A glycine sat in an exposed strand of the target, an abortive phage infection protein from Bacillales, leaving an open patch among larger side chains. The 92-residue minibinder ran its first strand alongside that one and laid its first helix against a neighboring target helix.

Target sequence: MDVKEIEGLVEGLRTGELNEVYVRKEDFLSFRSVLVKQKDFKHFRGIAAQGGHAVYHYLETARS

Starting binder sequence: SEKLEQLINEAYLFMLKLHASGLISHLEWEETDEPPSFEVKAKVERIGKNKVRGWFIVGNVRFNVIIAGEDPVKKFKEILKRLKELAKEAQQ

This is the structural model for those sequences.
């Protein structure tokens, strides 16, 4: 998964075009490396899925 | 710093492995704007007969967990101990 693809997924979550993004365990570190550079990184929440994979959601308010 | 990023990555892998193995029944995380620190922080509360909810802060990442089953508080404390060991090792 390259940076442009990840940026597109992040933007889709941000705008609400995508409700969630499934990230395979093989892509986790690359996805995170792009996500932590976003100004609104606090709005993203990762949730563990079966098999060591992750699902990301965007929250309108940064809360835990 | 490079050492703190190493700690954060190791914590992610550890927590994801625990969830994949079934030791953690629910795992979420978010990046925070907490000042980066090697101090591991945690909070736990019992939410049922055999269930706890809690969080760990490692670097600038908050891991939210639900642990169910036999002696969930003991499992939470063991995870905390391991995360603190990772933090100590990362400083070396």
């Amino acid at each position: 998964m390259d940076v442009k693809e990840i940026e597109g997924l992040v933007e889709g979550l941000r705008t609400g075009e995508l409700n969630e993004v499934y990230v395979r365990k093989e892509d986790f570190l690359s996805f995170r490396s792009v996500l932590v550079k976003q100004k609104d990184f606090k709005h993203f929440r990762g949730i563990a899925a079966q098999g060591g994979h992750a699902v990301y959601h965007y929250l309108e308010t940064a809360r835990s | 710093s490079e050492k703190l990023e190493q700690l954060i990555n190791e914590a992610y892998l550890f927590m994801l492995k625990l969830h994949a193995s079934g030791l953690i029944s629910h795992l979420e995380w978010e990046e925070t704007d907490e000042p980066p620190s090697f101090e591991v922080k945690a909070k736990v509360e019992r939410i049922g007969k055999n269930k706890v909810r809690g969080w760990f802060i490692v670097g600038n990442v908050r891991f939210n967990v639900i642990i169910a089953g036999e002696d969930p508080v003991k499992k939470f404390k063991e995870i905390l101990k391991r995360l603190k060991e990772l933090a100590k090792e990362a400083q070396q």

All structures here were modeled, and every effect on binding is an estimate that no experiment has tested. Each design was made from the best one so far, the baseline, and compared with it.

The first design swapped W to N at position 29, in the binder's first strand, and predicted binding was far weaker. The tryptophan had lain across the target's F28, G46, I47, A48, A54 and Y56, with a backbone hydrogen bond to G46 and another hydrogen bond to Y56. With asparagine, the binder could not be placed reliably, probably because a small amide cannot cover the nonpolar surface that the indole did.

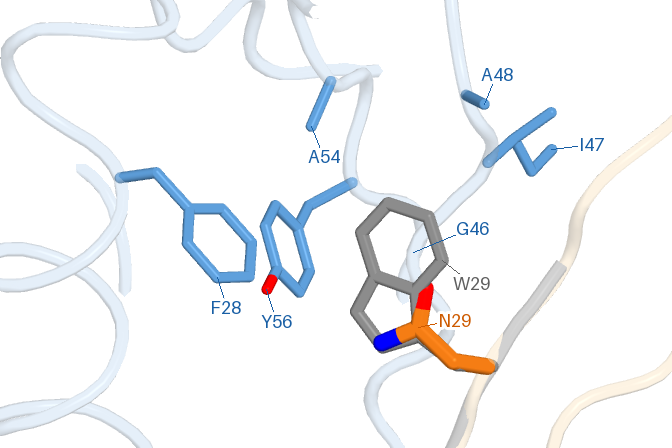
W to N at position 29, laid onto the earlier design's pose, with the old side chain gray, the new one orange and target F28, G46, I47, A48, A54 and Y56 blue. Only one of the repeated predictions is pictured each time, with dashes for its possible hydrogen bonds; some don't hold up in repeat predictions, and the text doesn't count them.

Swapping I to L at position 8, in the first helix, left predicted binding about the same. Either isomer only grazed the target's R32, so the placement of the branch seemed to matter little. Isoleucine stayed.

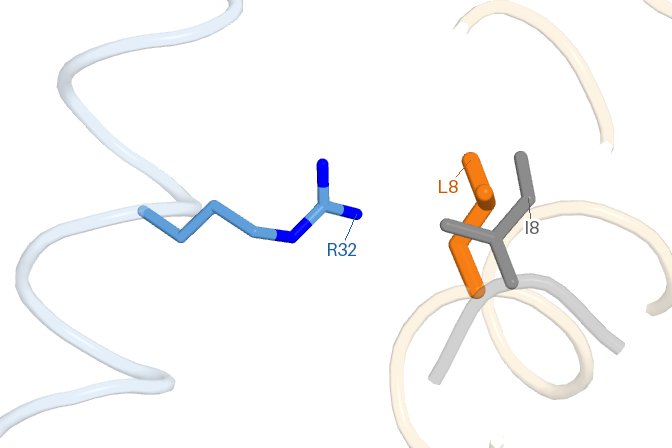
I to L at position 8, beside target R32.

E to Q at position 5, on the same helix, was also computed to be neutral. The glutamate's salt bridge with target R32 became a hydrogen bond, which suggested that an uncharged polar partner could serve the arginine about equally well here. The baseline kept its glutamate.

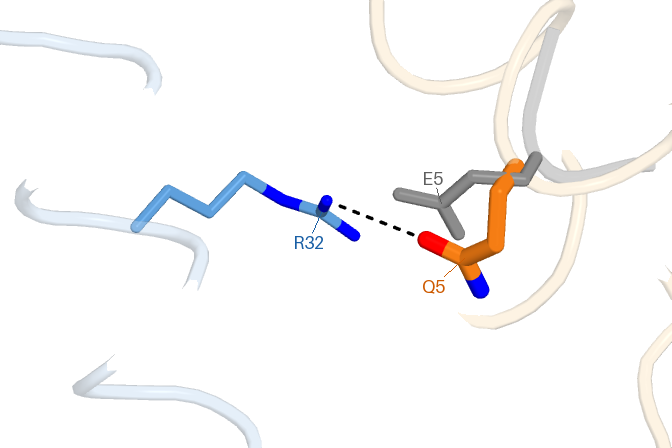
E to Q at position 5, with target R32.

W to D at position 29 was predicted to destabilize the complex severely. No dependable binding mode replaced the one in which the ring had stretched from target F28 across G46 to Y56. Aspartate lacks that bulk, and its charge would presumably be costly to bury on such a surface.

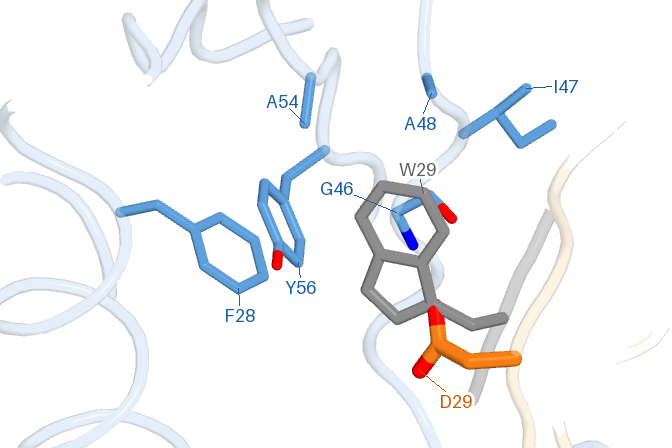
W to D at position 29, among target F28, G46, I47, A48, A54 and Y56.

With E to Y at position 28, in the first strand, predicted binding hardly moved. Tyrosine rested against the target's R45 and I47 as glutamate had, but gave up the salt bridge to R45, while the binder's E30 settled against that arginine. Either the salt bridge was worth little or the packing made up for it. The swap was not kept.

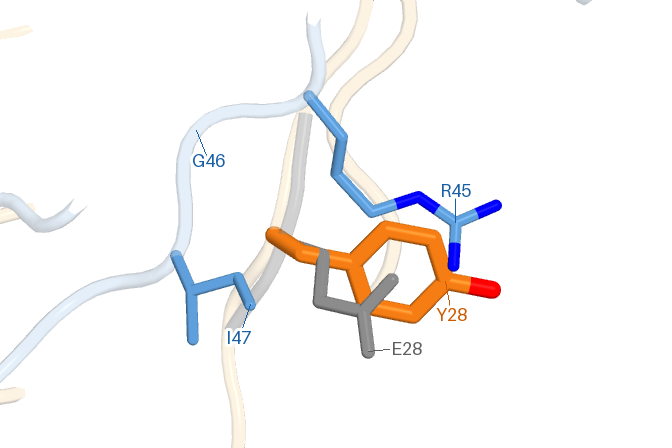
E to Y at position 28, along target R45, G46 and I47.

Further along that strand, E to T at position 30 was predicted to strengthen binding greatly. Glutamate had formed a salt bridge with target R45, whereas threonine packed against it. The binder's E28 also let go of R45, and its L13 reached the target's L29. Threonine's branched side chain favors a strand conformation, so a better-set strand may have outweighed exposed charge pairs. This design became the baseline.

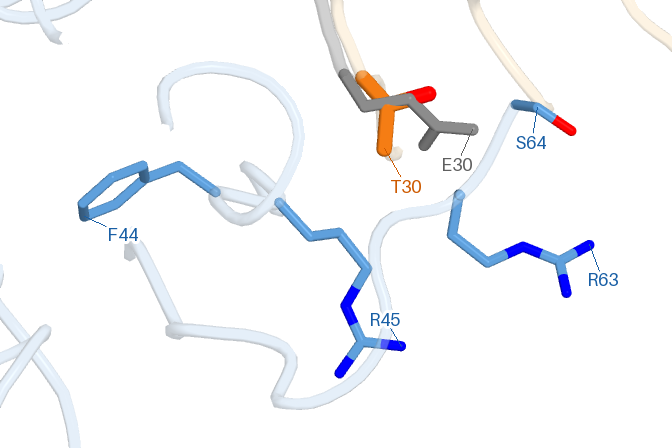
E to T at position 30, near target F44, R45, R63 and S64.

L to I at position 16, in the first helix, was computed to be strongly unfavorable. Leucine had touched target F28 and A48; isoleucine kept A48 but met G52 in place of F28. The binder's L13 came away from target L29, although its E28 regained target R45 and its E31 touched target V36. Branching closer to the backbone probably spoiled the fit against the phenylalanine and shifted the helix.

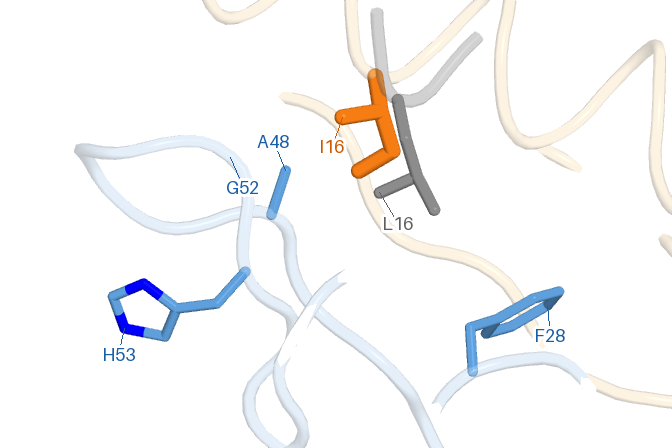
L to I at position 16, with target F28, A48, G52 and H53.

Predicted binding was also much weaker after N to Q at position 9. In the baseline, this helix asparagine leaned on target L29 and hydrogen-bonded to target R32. Glutamine kept the packing but lost the bond, as though the extra methylene carried its amide out of position. Again the binder's L13 left target L29 and its E28 paired with target R45.

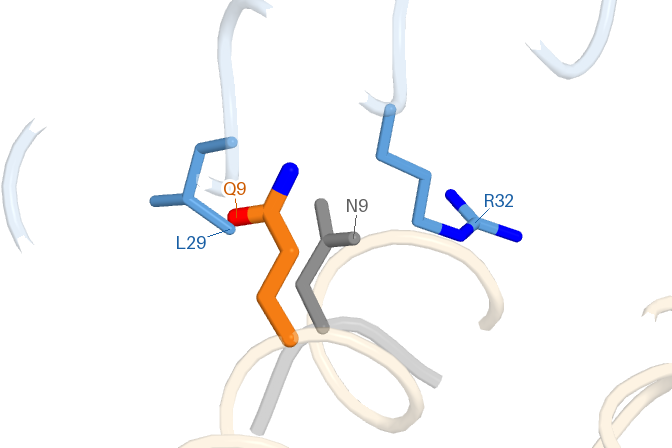
N to Q at position 9, beside target L29 and R32.

F to I at position 56, in the binder's third strand, was predicted to stabilize the complex. Neither side chain made lasting contact with the target, so the interface did not explain the gain, though a change in the binder's own packing might. The isoleucine was carried forward along with T30.

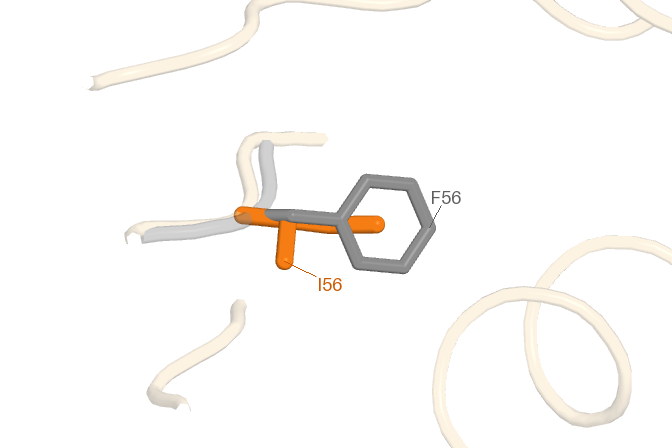
F to I at position 56, with no target residue near enough to draw.

The next design combined E to R at position 5 with I to T at position 8, and was predicted to weaken binding sharply. The salt bridge from position 5 to target R32 disappeared, and the new arginine found no steady partner. Threonine packed against R32, which isoleucine had only brushed, while the binder's A20 lost target G51 and its E31 gained target V36. A positive charge near R32 was a plausible culprit, but neither swap was tested alone.

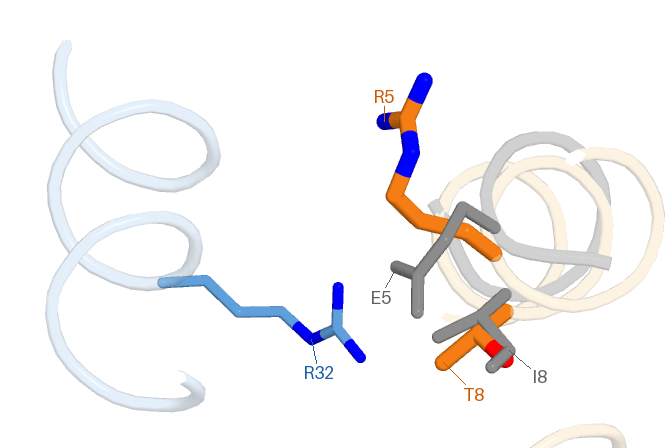
E to R at position 5 and I to T at position 8, with target R32.

Q to K at position 6 and V to E at position 73, made together, were computed to be favorable. These positions, in the first and second helices, had no persistent contact with the target before or after. The charged side chains may have suited the binder's own helices, but the contacts offered no explanation and the credit could not be divided. Both entered the baseline.

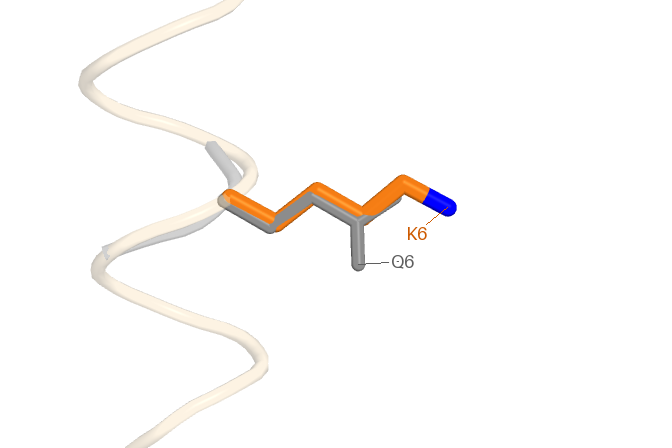
Q to K at position 6, with no target residue close enough to show.

Pairing L to I at position 27 with E to K at position 28 made no appreciable difference to predicted binding. Isoleucine preserved both the packing and the backbone hydrogen bond with target A48. Lysine still lay on target I47 and added contact with R45, where the extra packing may have offset the meeting of like charges. Neither swap was retained.

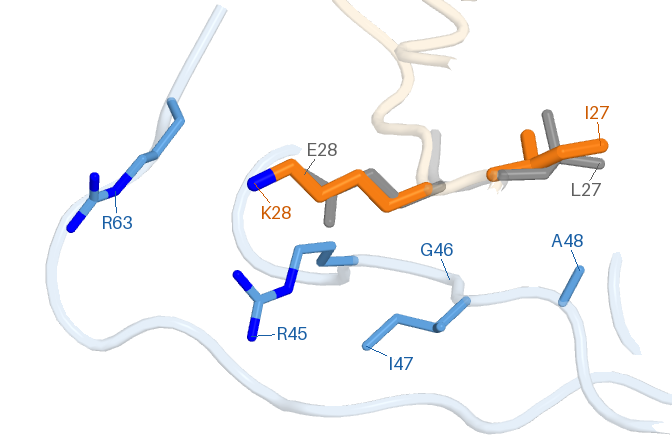
L to I at position 27 and E to K at position 28, with target R45, G46, I47, A48 and R63.

E to T at position 28 was likewise predicted to leave binding about as it was. Threonine touched target I47 just as glutamate did. Every side chain tried here had managed that contact, which suggested a position largely indifferent to size and charge. Glutamate remained.

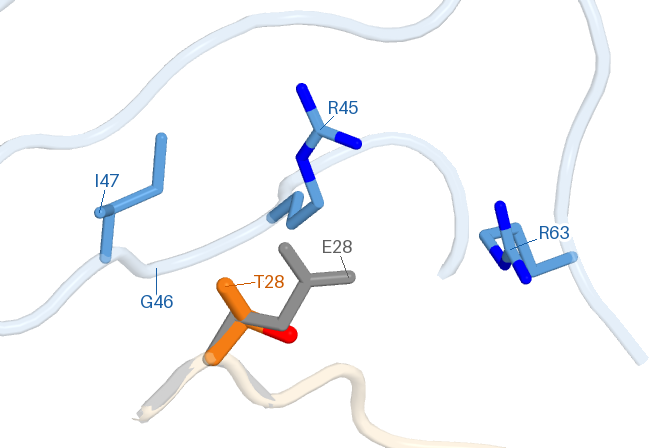
E to T at position 28, near target R45, G46, I47 and R63.

A design with H to Y at position 19 and T to E at position 30 was computed to be highly unfavorable. Tyrosine, late in the first helix, covered target A48 and A49 as histidine had. Glutamate traded threonine's packing against target R45 and R63 for the old salt bridge to R45; meanwhile the binder's A20 lost target G51 and its E31 met target V36. The earlier comparison at position 30 made the reversal the likelier cause, leaving the tyrosine's own effect unknown.

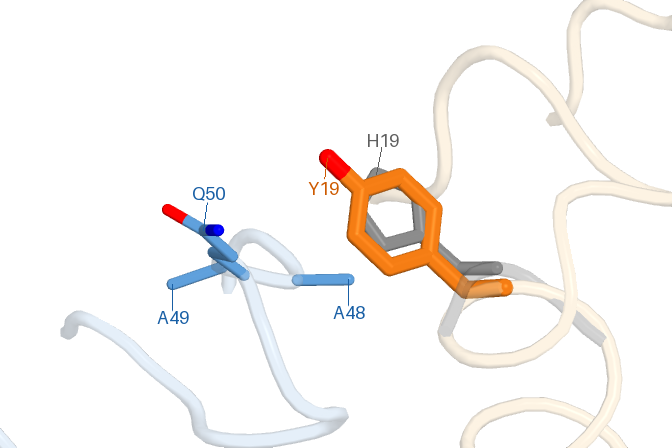
H to Y at position 19, beside target A48, A49 and Q50.

E to D at position 31, toward the end of the first strand, was predicted to destabilize the complex greatly. Glutamate had rested on target F41 while forming a salt bridge with target R32. Aspartate kept only the F41 contact, apparently too short to reach the arginine, and a new hydrogen bond from the binder's Y12 to R32 did not compensate.

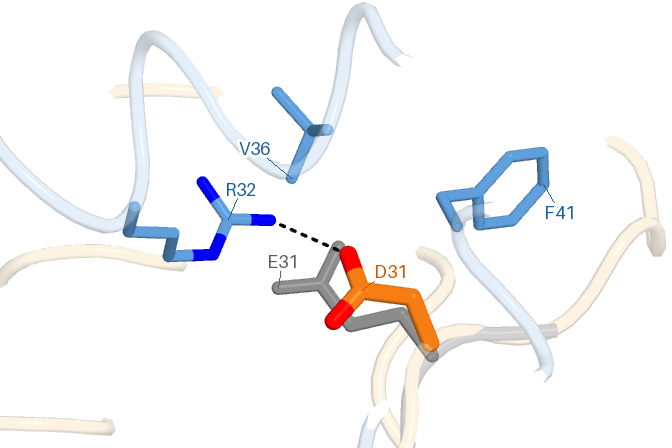
E to D at position 31, with target R32, V36 and F41.

After E to S at position 31, predicted binding was plainly weaker. Serine also stayed against target F41 without the salt bridge, again pointing to the value of reaching R32. The contacts did not show why it cost less than aspartate; perhaps a neutral hydroxyl was easier to accommodate than an unpaired carboxylate.

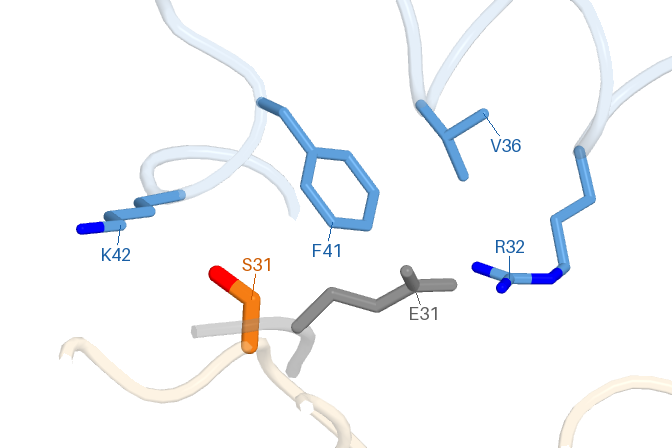
E to S at position 31, among target R32, V36, F41 and K42.

Y to L at position 12, in the first helix, was computed to be neither favorable nor unfavorable. Leucine lay against target F28 and R32 as tyrosine had, and the binder's E31 picked up target V36. Nonpolar bulk seemed sufficient here, even without a ring or hydroxyl. The baseline kept tyrosine.

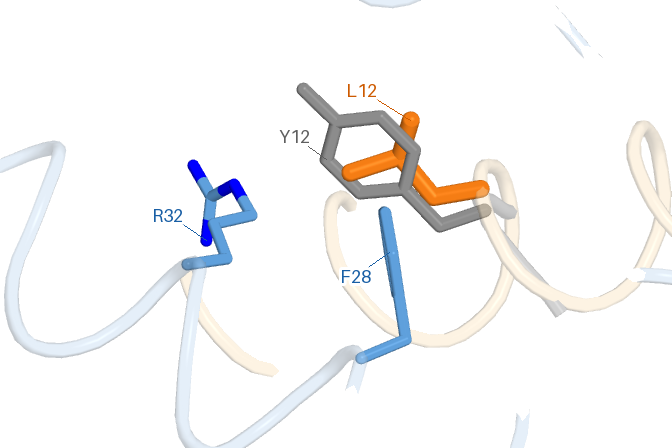
Y to L at position 12, with target F28 and R32.

Together, Y to K at position 12 and W to M at position 29 were predicted to weaken binding drastically. The tyrosine had rested on target F28 and R32 and the tryptophan had covered the patch around G46, but this design gave no trustworthy arrangement to compare. Methionine may have been a poor substitute for a broad, flat ring, and lysine may have been repelled by R32. Their effects could not be separated.

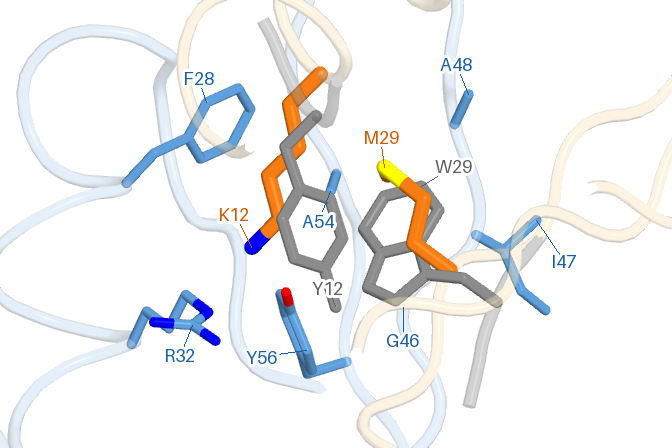
Y to K at position 12 and W to M at position 29, with target F28, R32, G46, I47, A48, A54 and Y56.

D to N at position 33, in the loop after the first strand, left predicted binding essentially unchanged. Asparagine stayed against target K42 but lost the salt bridge, so that charge pair probably contributed little. Aspartate was retained.

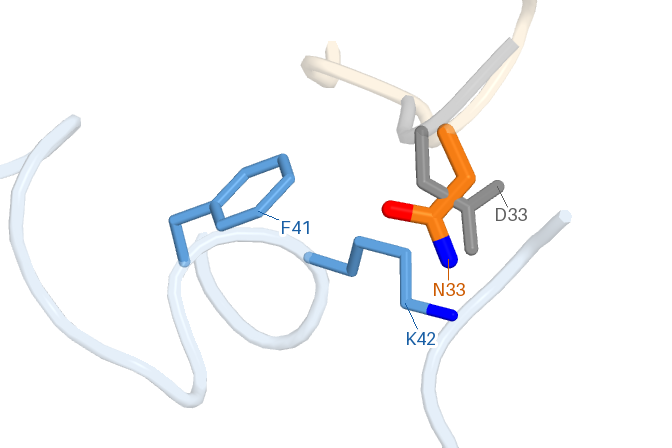
D to N at position 33, beside target F41 and K42.

The best design overall carried E to T at position 30, F to I at position 56, Q to K at position 6 and V to E at position 73. Its predicted binding was far stronger than that of the start, and its interface was modeled with confidence.

Its sequence: SEKLEKLINEAYLFMLKLHASGLISHLEWTETDEPPSFEVKAKVERIGKNKVRGWIIVGNVRFNVIIAGEDPEKKFKEILKRLKELAKEAQQ

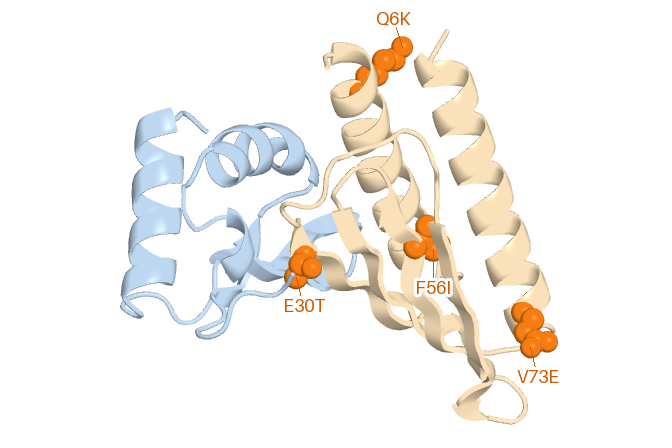
The whole final complex, with the target pale blue, the binder pale orange and the side chains that differ from the start as orange spheres.

Against this target, the predictions favored a binder strand paired through its backbone with target G46 and A48, carrying a tryptophan at position 29 to cover the patch between target F28 and Y56. On the same strand they preferred threonine to glutamate at position 30, against target R45 and R63, and a glutamate at position 31 long enough to reach target R32. From the binder's helix they favored leucine at position 16 against target F28, and asparagine at position 9 bonding to R32. There was more latitude elsewhere in the binder, with glutamate or glutamine serving at position 5, tyrosine or leucine at 12, aspartate or asparagine at 33, and varied side chains at 28.

The predictions argued against small polar residues at binder position 29, shorter side chains at 31 and, less certainly, positive charges facing target R32. Salt bridges to target R45 and K42 appeared dispensable, whereas even a moved branch at position 16, or one methylene added at 9 or removed at 31, carried a large predicted cost.